# Editing a minibinder against Peptidase S1

The target is Peptidase S1 from Alphaproteobacteria, possibly a single domain of it.

Target sequence: MGRTAGGSTAAAQSGPDWSRPARYGDISLSSGFRSDPRRVSVVSGGRNRASDTASGCRGWVATAPDVQLTYQAGSVLPLILSVDSTSDTTLLVNDPNGRWHCDDDGGNDGLNPALTFSEPLSGVYDIWIGSYRQGENAQATLSISELYSE

Starting binder sequence: QEFSEEQKKELLKIIKEIYENLKKYPNSKNEKEIDFSEAKTEEELLELFKEHYPDYPELYKVLKFKIKKIKQ

Folding the sequences together gives this model.
């Protein structure tokens, strides 16, 4: 490969990027918070295929996180992240240790994803609400709870 | 099969903390503190929890996880 003019090698989008500001805001919570669940309205989806970042994860997500949660965990209660939408959505999370977690069918009504952290880490959770189908964007609600899943 | 005295103490503390957080959001099923001290095995404890807290399947999963950790 010869040296080519390198302008066309500008960084391609490398997928979900937790270092970017969250699209729907930052939330700080400590275990035992009283407004449980805390809810955030979002629009699902984006152009990044989640499986390219985390094997076995499905859906299409934005580059920037949708919500950034800074959470101080207790010793007993879980952290439960779930999504409510009339459309088929997915949930992708990067935890405080940088591990990827995902779900696309675990919520209460079978279409809504949910993730339960039974022994939650304290720190920053970067959260994406994806669409199951490429190009789909739907109204959704993220619920952050220690007691209940949507 | 049966919890040791130490295991039982720890599990009852965990259940008490769960109850204290649930009572922030009372309904008729959550207003009474349930006595779990008579449950001697994991099966009995989980069955009693599910009987009295059927609307909290995620907390049931967490209790099951905590029992596993304590038995280790």
């Amino acid at each position: 490969m010869g040296r080519t003019a390198g302008g066309s090698t500008a960084a391609a989008q490398s997928g979900p990027d937790w270092s970017r500001p969250a699209r729907y805001g930052d939330i700080s919570l400590s275990s035992g918070f009283r407004s449980d669940p805390r809810r955030v309205s979002v629009v699902s989806g984006g152009r990044n295929r989640a499986s390219d970042t985390a094997s076995g994860c499905r859906g299409w997500v934005a580059t920037a996180p949708d919500v950034q949660l800074t959470y101080q965990a207790g010793s007993v209660l879980p952290l439960i992240l779930s999504v409510d939408s009339t459309s088929d959505t997915t949930l992708l999370v990067n935890d405080p240790n940088g591990r990827w977690h995902c779900d696309d069918d675990g919520g209460n009504d079978g279409l809504n994803p949910a993730l339960t952290f039974s022994e939650p880490l304290s720190g920053v959770y970067d959260i994406w609400i994806g669409s199951y189908r490429q190009g789909e964007n739907a109204q959704a609600t993220l619920s952050i709870s220690e007691l209940y899943s949507e | 099969q049966e919890f040791s005295e130490e295991q039982k103490k720890e599990l009852l503390k965990i259940i008490k903390e769960i109850y204290e957080n649930l009572k922030k959001y009372p309904n008729s099923k959550n207003e009474k503190e349930i006595d779990f001290s008579e449950a001697k095995t994991e099966e009995e404890l989980l069955e009693l929890f599910k009987e009295h807290y059927p609307d909290y399947p995620e907390l049931y999963k967490v209790l099951k996880f905590k029992i596993k950790k304590i038995k280790q």

Every structure, gain, loss and tie here is a computational estimate, not a measurement.

## Round 1: L59F

What is the verdict on L59F? Strongly detrimental, by prediction. In helix 3 of the binder, L59 rests against target P78 and L147. With phenylalanine there, the binder cannot be placed reliably, perhaps because the ring is too bulky. The starting design remains the parent, the design that receives the next edit.

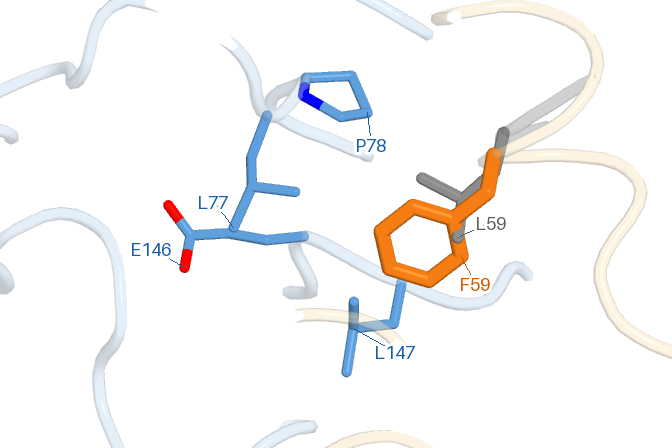
L59F laid onto the parent's pose, with the old side chain gray, the new one orange, and target L77, P78, E146 and L147 blue. These views use one predicted model apiece and draw its polar contacts as dashes; a bond that most other predictions lack is treated as absent in the text.

## Round 2: E58S

Should you prioritize E58S? No, predicted binding falls sharply. E58, in the binder's helix 3, lies against target I80 and S149 and hydrogen-bonds to target T116. The variant has no dependable binding mode, suggesting that serine lacks the necessary reach or charge.

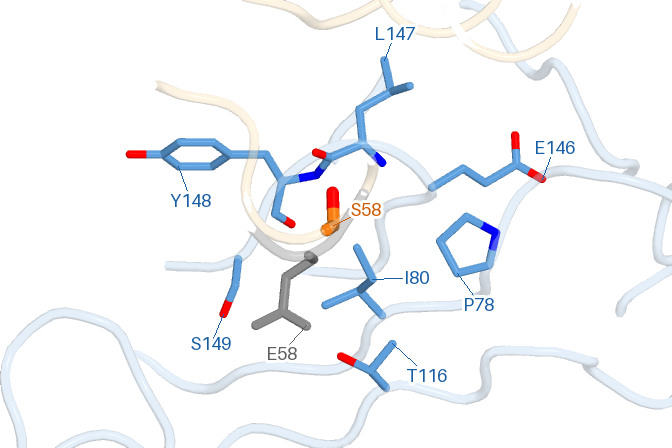
E58S laid onto the parent's pose, near target I80, T116 and S149.

## Round 3: Y25S

Is Y25S better, worse or a tie? Better, as modelled. The binder's loop residue Y25 hydrogen-bonds to the backbone of target F33, R34 and D36 and leans on target R34, D36 and L147. Serine instead hydrogen-bonds to target Y148, which binder N27 now touches too. The smaller side chain may let the loop settle against that ring. Y25S is carried forward.

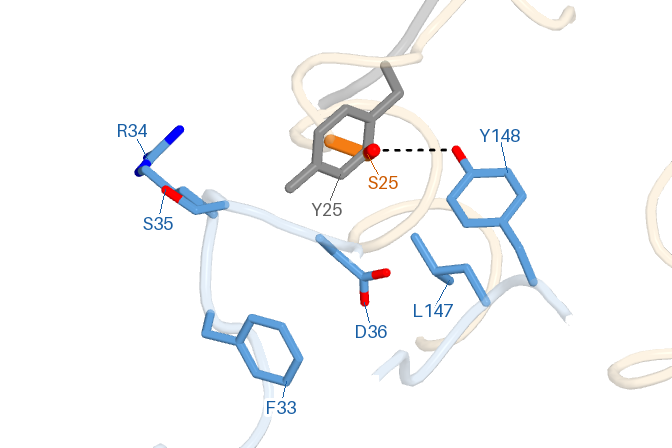
Y25S with target F33, R34, D36 and Y148.

## Round 4: N21A

Would you call N21A beneficial, detrimental or neutral? Neutral, in the prediction. At this helix 1 position, asparagine and alanine both touch target L77, so the amide appears dispensable. The parent keeps N21.

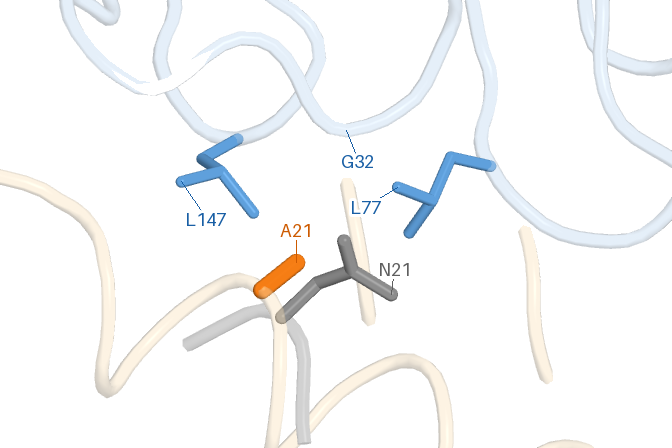
N21A with target G32, L77 and L147.

## Round 5: L59F/F65A

How does L59F/F65A fare? It is predicted to be far worse. In the parent's helix 3, L59 meets target P78 and L147, while F65 covers target S118 and E119. The variant finds no convincing position on the target. L59F did the same alone, so the effect of F65A is unknown.

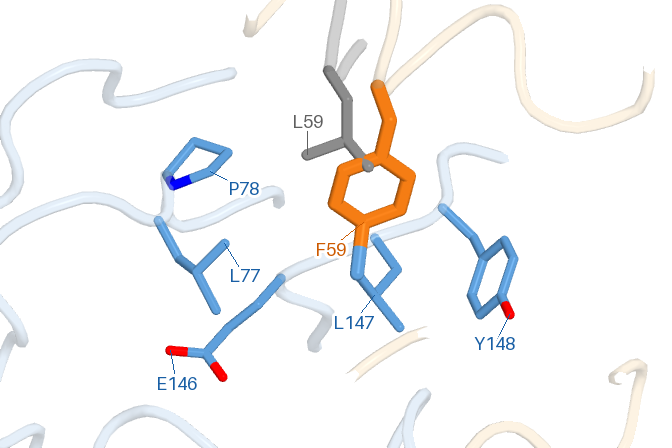
The L59F edit with target L77, P78, L147 and Y148.

## Round 6: F65H

Does F65H deserve priority? No, computed binding falls. Histidine keeps phenylalanine's contacts with target S118 and E119 and adds a hydrogen bond to the latter, but binder V62 loses touch with target S118. The new bond may not repay the cost of taking a polar ring out of water.

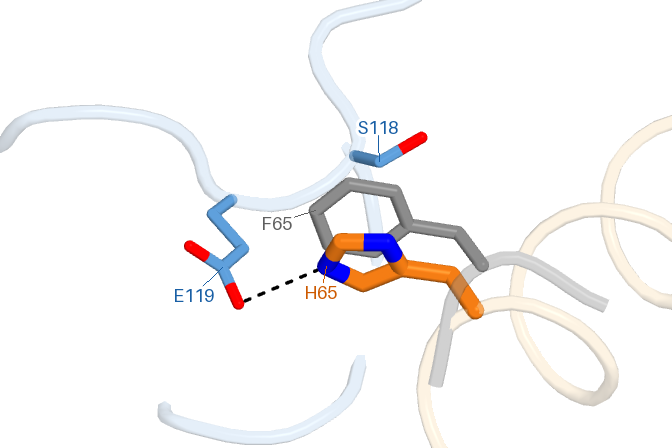
F65H with target S118 and E119.

## Round 7: E58D

Does E58D beat, trail or tie the parent? It is predicted to beat it. The parent's E58 touches target I80 and S149. Aspartate keeps those contacts, adds target Y148, and hydrogen-bonds to the backbone and side chain of target S149. Being one carbon shorter may place the carboxylate better for these bonds.

Elsewhere, binder K69 gains a salt bridge to target E119, while binder L59 and V62 lose target P78 and S118, respectively. The parent now carries Y25S/E58D.

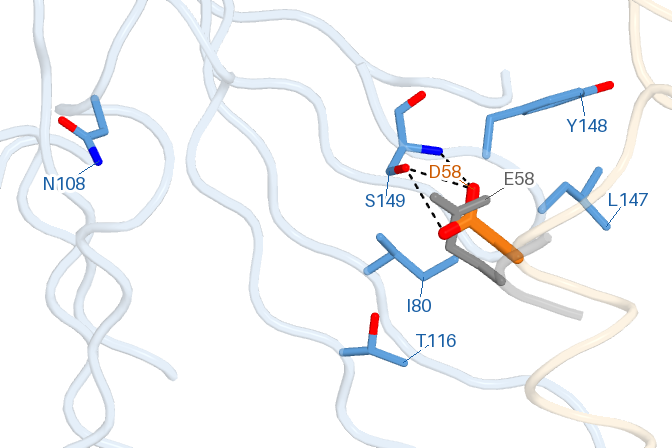
E58D with target I80, T116, Y148 and S149.

## Round 8: D58N/L59I

Is D58N/L59I helpful, harmful or neutral? Very harmful to predicted binding. Asparagine removes the charge from the group bonded to target S149, and isoleucine moves the branch point of the side chain facing target L147. No trustworthy complex emerges, and either edit could be responsible.

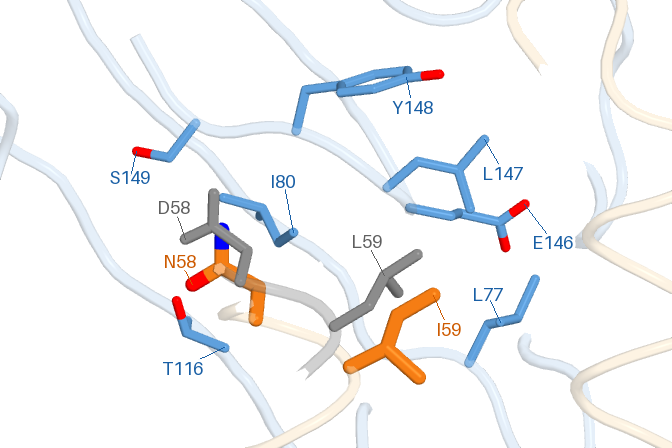
D58N/L59I with target I80, L147, Y148 and S149.

## Round 9: E17D

What is the verdict on E17D? A large predicted loss. In binder helix 1, aspartate touches target V76 as glutamate does, while binder K24 stops packing against target G32. Since the charge is unchanged, length may matter, but the contacts do not explain so steep a drop.

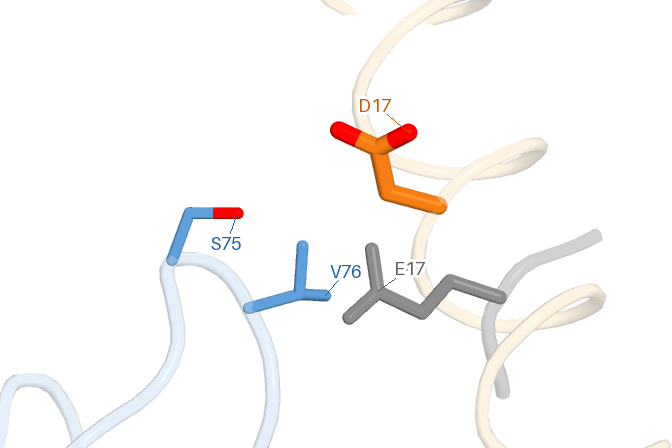
E17D with target S75 and V76.

## Round 10: E17H/K24T

Should E17H/K24T be among the first binders you make? No, expected binding drops steeply. Histidine keeps target V76 and adds target L77. At the end of binder helix 1, K24 hydrogen-bonds to the backbone of target G32 and lies along target R34, whereas threonine only grazes R34.

Binder P26 and L59 gain target R34 and P78, respectively, while binder I14 and D58 lose packing with target V76 and S149. Losing lysine's reach plausibly hurts, but neither edit is tested alone.

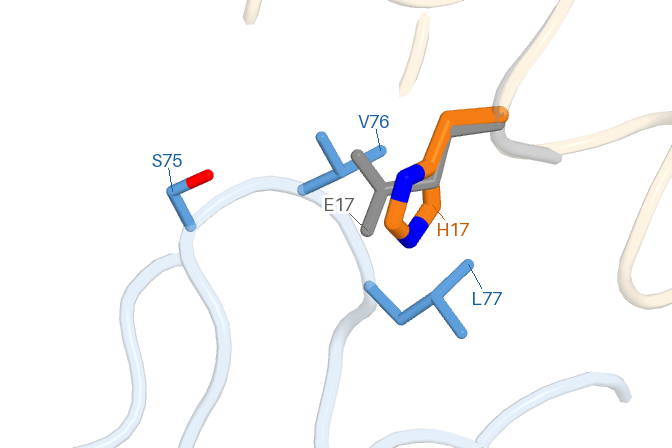
The E17H edit with target S75, V76 and L77.

## Round 11: S28L

Would you tag S28L as better, worse or tied? Worse, by computation. The binder's loop residue S28 only brushes target Y148, and leucine makes no lasting contact. Binder S25 loses its hydrogen bond to target Y148, and binder K24 and D58 lose packing with target G32 and S149, although binder L59 regains target P78. Leucine may act indirectly by disturbing the loop.

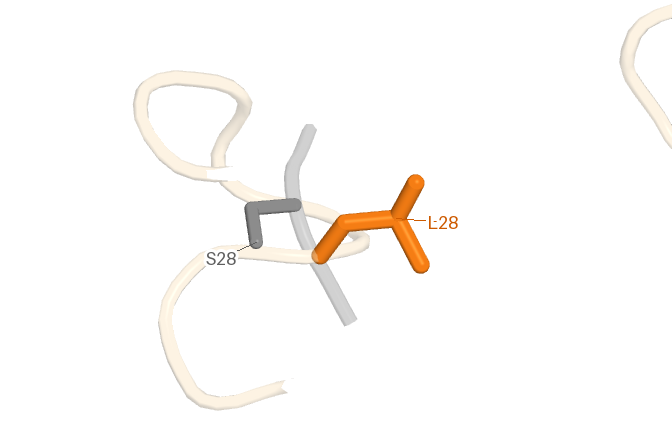
S28L, with no target residue close enough to draw.

## Round 12: E17N/N27Q

Which fits E17N/N27Q: beneficial, detrimental or neutral? Highly detrimental, as predicted. Binder N17 still touches target V76, and the longer Q27 adds target P37 to its contact with target Y148. However, binder D58 no longer packs against target Y148 and S149. That change or the missing charge at position 17 could contribute, but the edits cannot be separated.

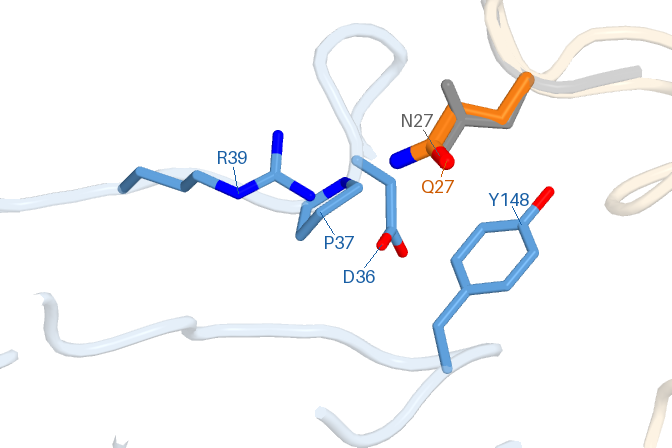
The N27Q edit with target D36, P37, R39 and Y148.

## Round 13: E17L/S28P

How does E17L/S28P turn out? Far worse, in the model. Leucine retains the contact with target V76, while proline gives up serine's faint touch on target Y148. Binder L59 gains target P78, and binder K24 loses packing with target G32. These small shifts leave the size of the loss unexplained, though a lost charge or a stiffened loop could matter.

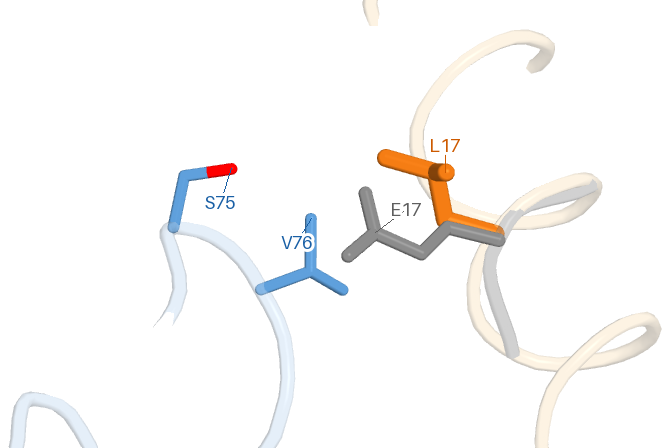
The E17L edit with target S75 and V76.

## Round 14: I14Y/K66F

Is I14Y/K66F worth prioritizing? No, modelled binding is much weaker. In binder helix 1, tyrosine meets target V76 as isoleucine does. In helix 3, K66 lies against target V76 and hydrogen-bonds to the backbone of target S75 and V76. Phenylalanine cannot donate those bonds and holds no stable contact, although binder K69 gains packing with target E119. The missing bonds are a plausible cause, but tyrosine's bulk may also count.

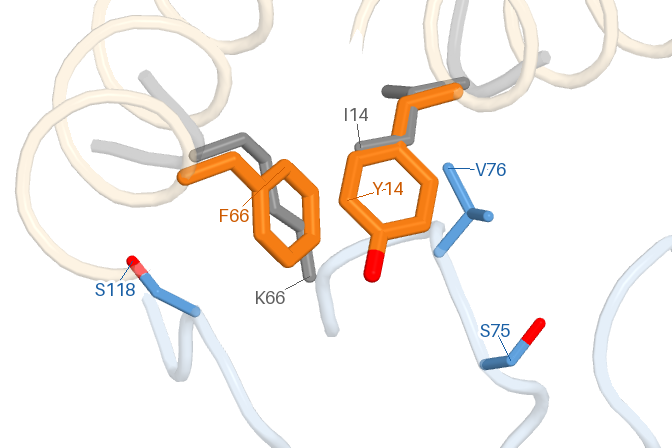
I14Y/K66F with target S75, V76 and S118.

## Round 15: N21L

Is N21L a gain, a loss or a tie? A large loss, by prediction. Binder N21 sits against target L77, and with leucine the binder's placement becomes uncertain. Because alanine is tolerated, the spot may be too tight for leucine's branched, nonplanar tip.

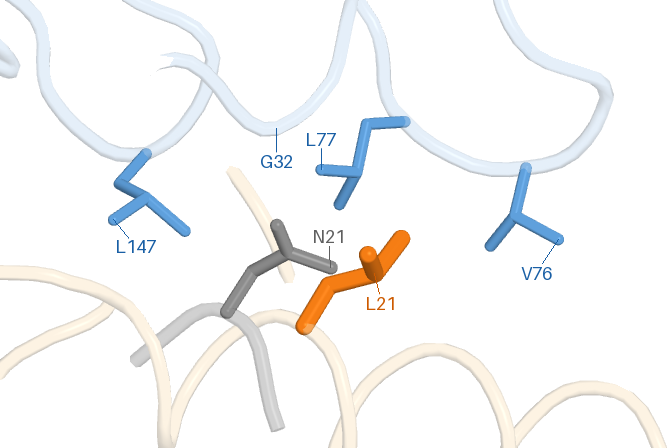
N21L with target G32, V76, L77 and L147.

## Round 16: L59V

Does L59V help, hurt or change nothing? It is predicted to hurt greatly. Valine keeps leucine's contact with target L147, and binder S25 even gains packing with target Y148, so the contacts offer no explanation. With both larger and smaller replacements faring poorly, leucine's particular shape seems to matter.

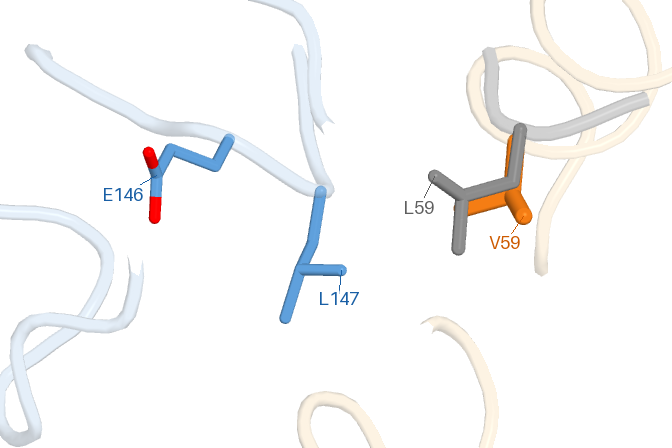
L59V with target E146 and L147.

## Round 17: N21A/V62Q

What is the verdict on N21A/V62Q? Strongly beneficial, as computed. Alanine preserves the contact with target L77. In binder helix 3, V62 touches only target P78. Glutamine keeps that contact, lies against target S118, and hydrogen-bonds to the S118 side chain and the backbone of target V76 and S118. Binder D58 loses its packing with target S149.

N21A alone is neutral on an earlier parent, so V62Q probably drives the gain, its amide reaching polar groups that valine cannot bond with. Both edits are kept.

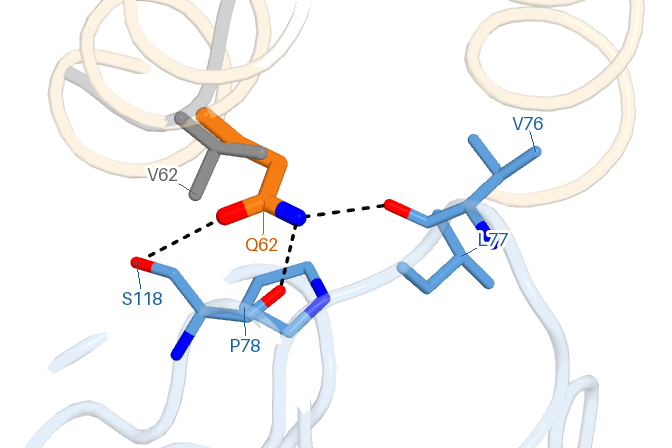
The V62Q edit with target V76, L77, P78 and S118.

## What this target wants from a binder

The best design carries N21A/Y25S/E58D/V62Q. It is predicted to be far better than the start, with a confidently modelled interface.

Final binder sequence: QEFSEEQKKELLKIIKEIYEALKKSPNSKNEKEIDFSEAKTEEELLELFKEHYPDYPDLYKQLKFKIKKIKQ

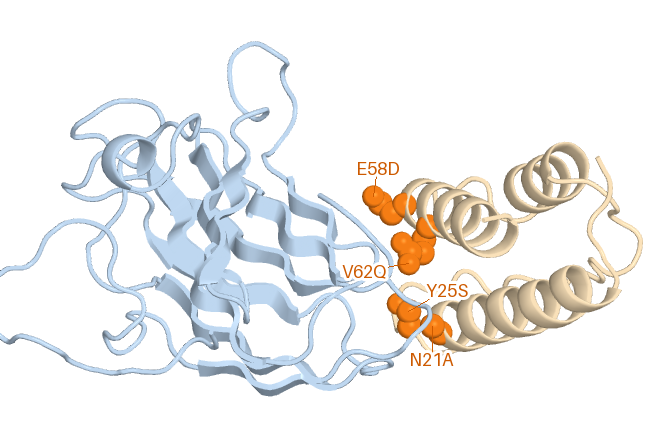
The final complex, with the target pale blue, the binder pale orange, and the N21A/Y25S/E58D/V62Q side chains as orange spheres.

The predictions favor closely fitted nonpolar contacts alongside hydrogen bonds to the target's loops, often to their backbone. In binder helix 3, that means aspartate at 58 for target S149, leucine at 59 for target L147, and glutamine at 62 to bridge target V76 and S118. Phenylalanine at 65 covers target S118 and E119, while lysines at 66 and 69 engage the target's S75 backbone and E119 carboxylate.

In binder helix 1, they favor I14, E17 and I18 around target V76, alanine or asparagine at 21 beside target L77, and K24 reaching the backbone of target G32. In the binder's loops, serine at 25 bonds to target Y148 and the backbone of target D36, with binder N27 and Y56 also resting on Y148.

They disfavor phenylalanine or valine at binder position 59, serine at 58, histidine at 65, and leucine at 21 or 28. Every variant replacing E17 also fares far worse, though only aspartate is tested alone. Similar chemistry is no guarantee of a similar result: shortening glutamate to aspartate improves predicted binding at 58 and sharply weakens it at 17.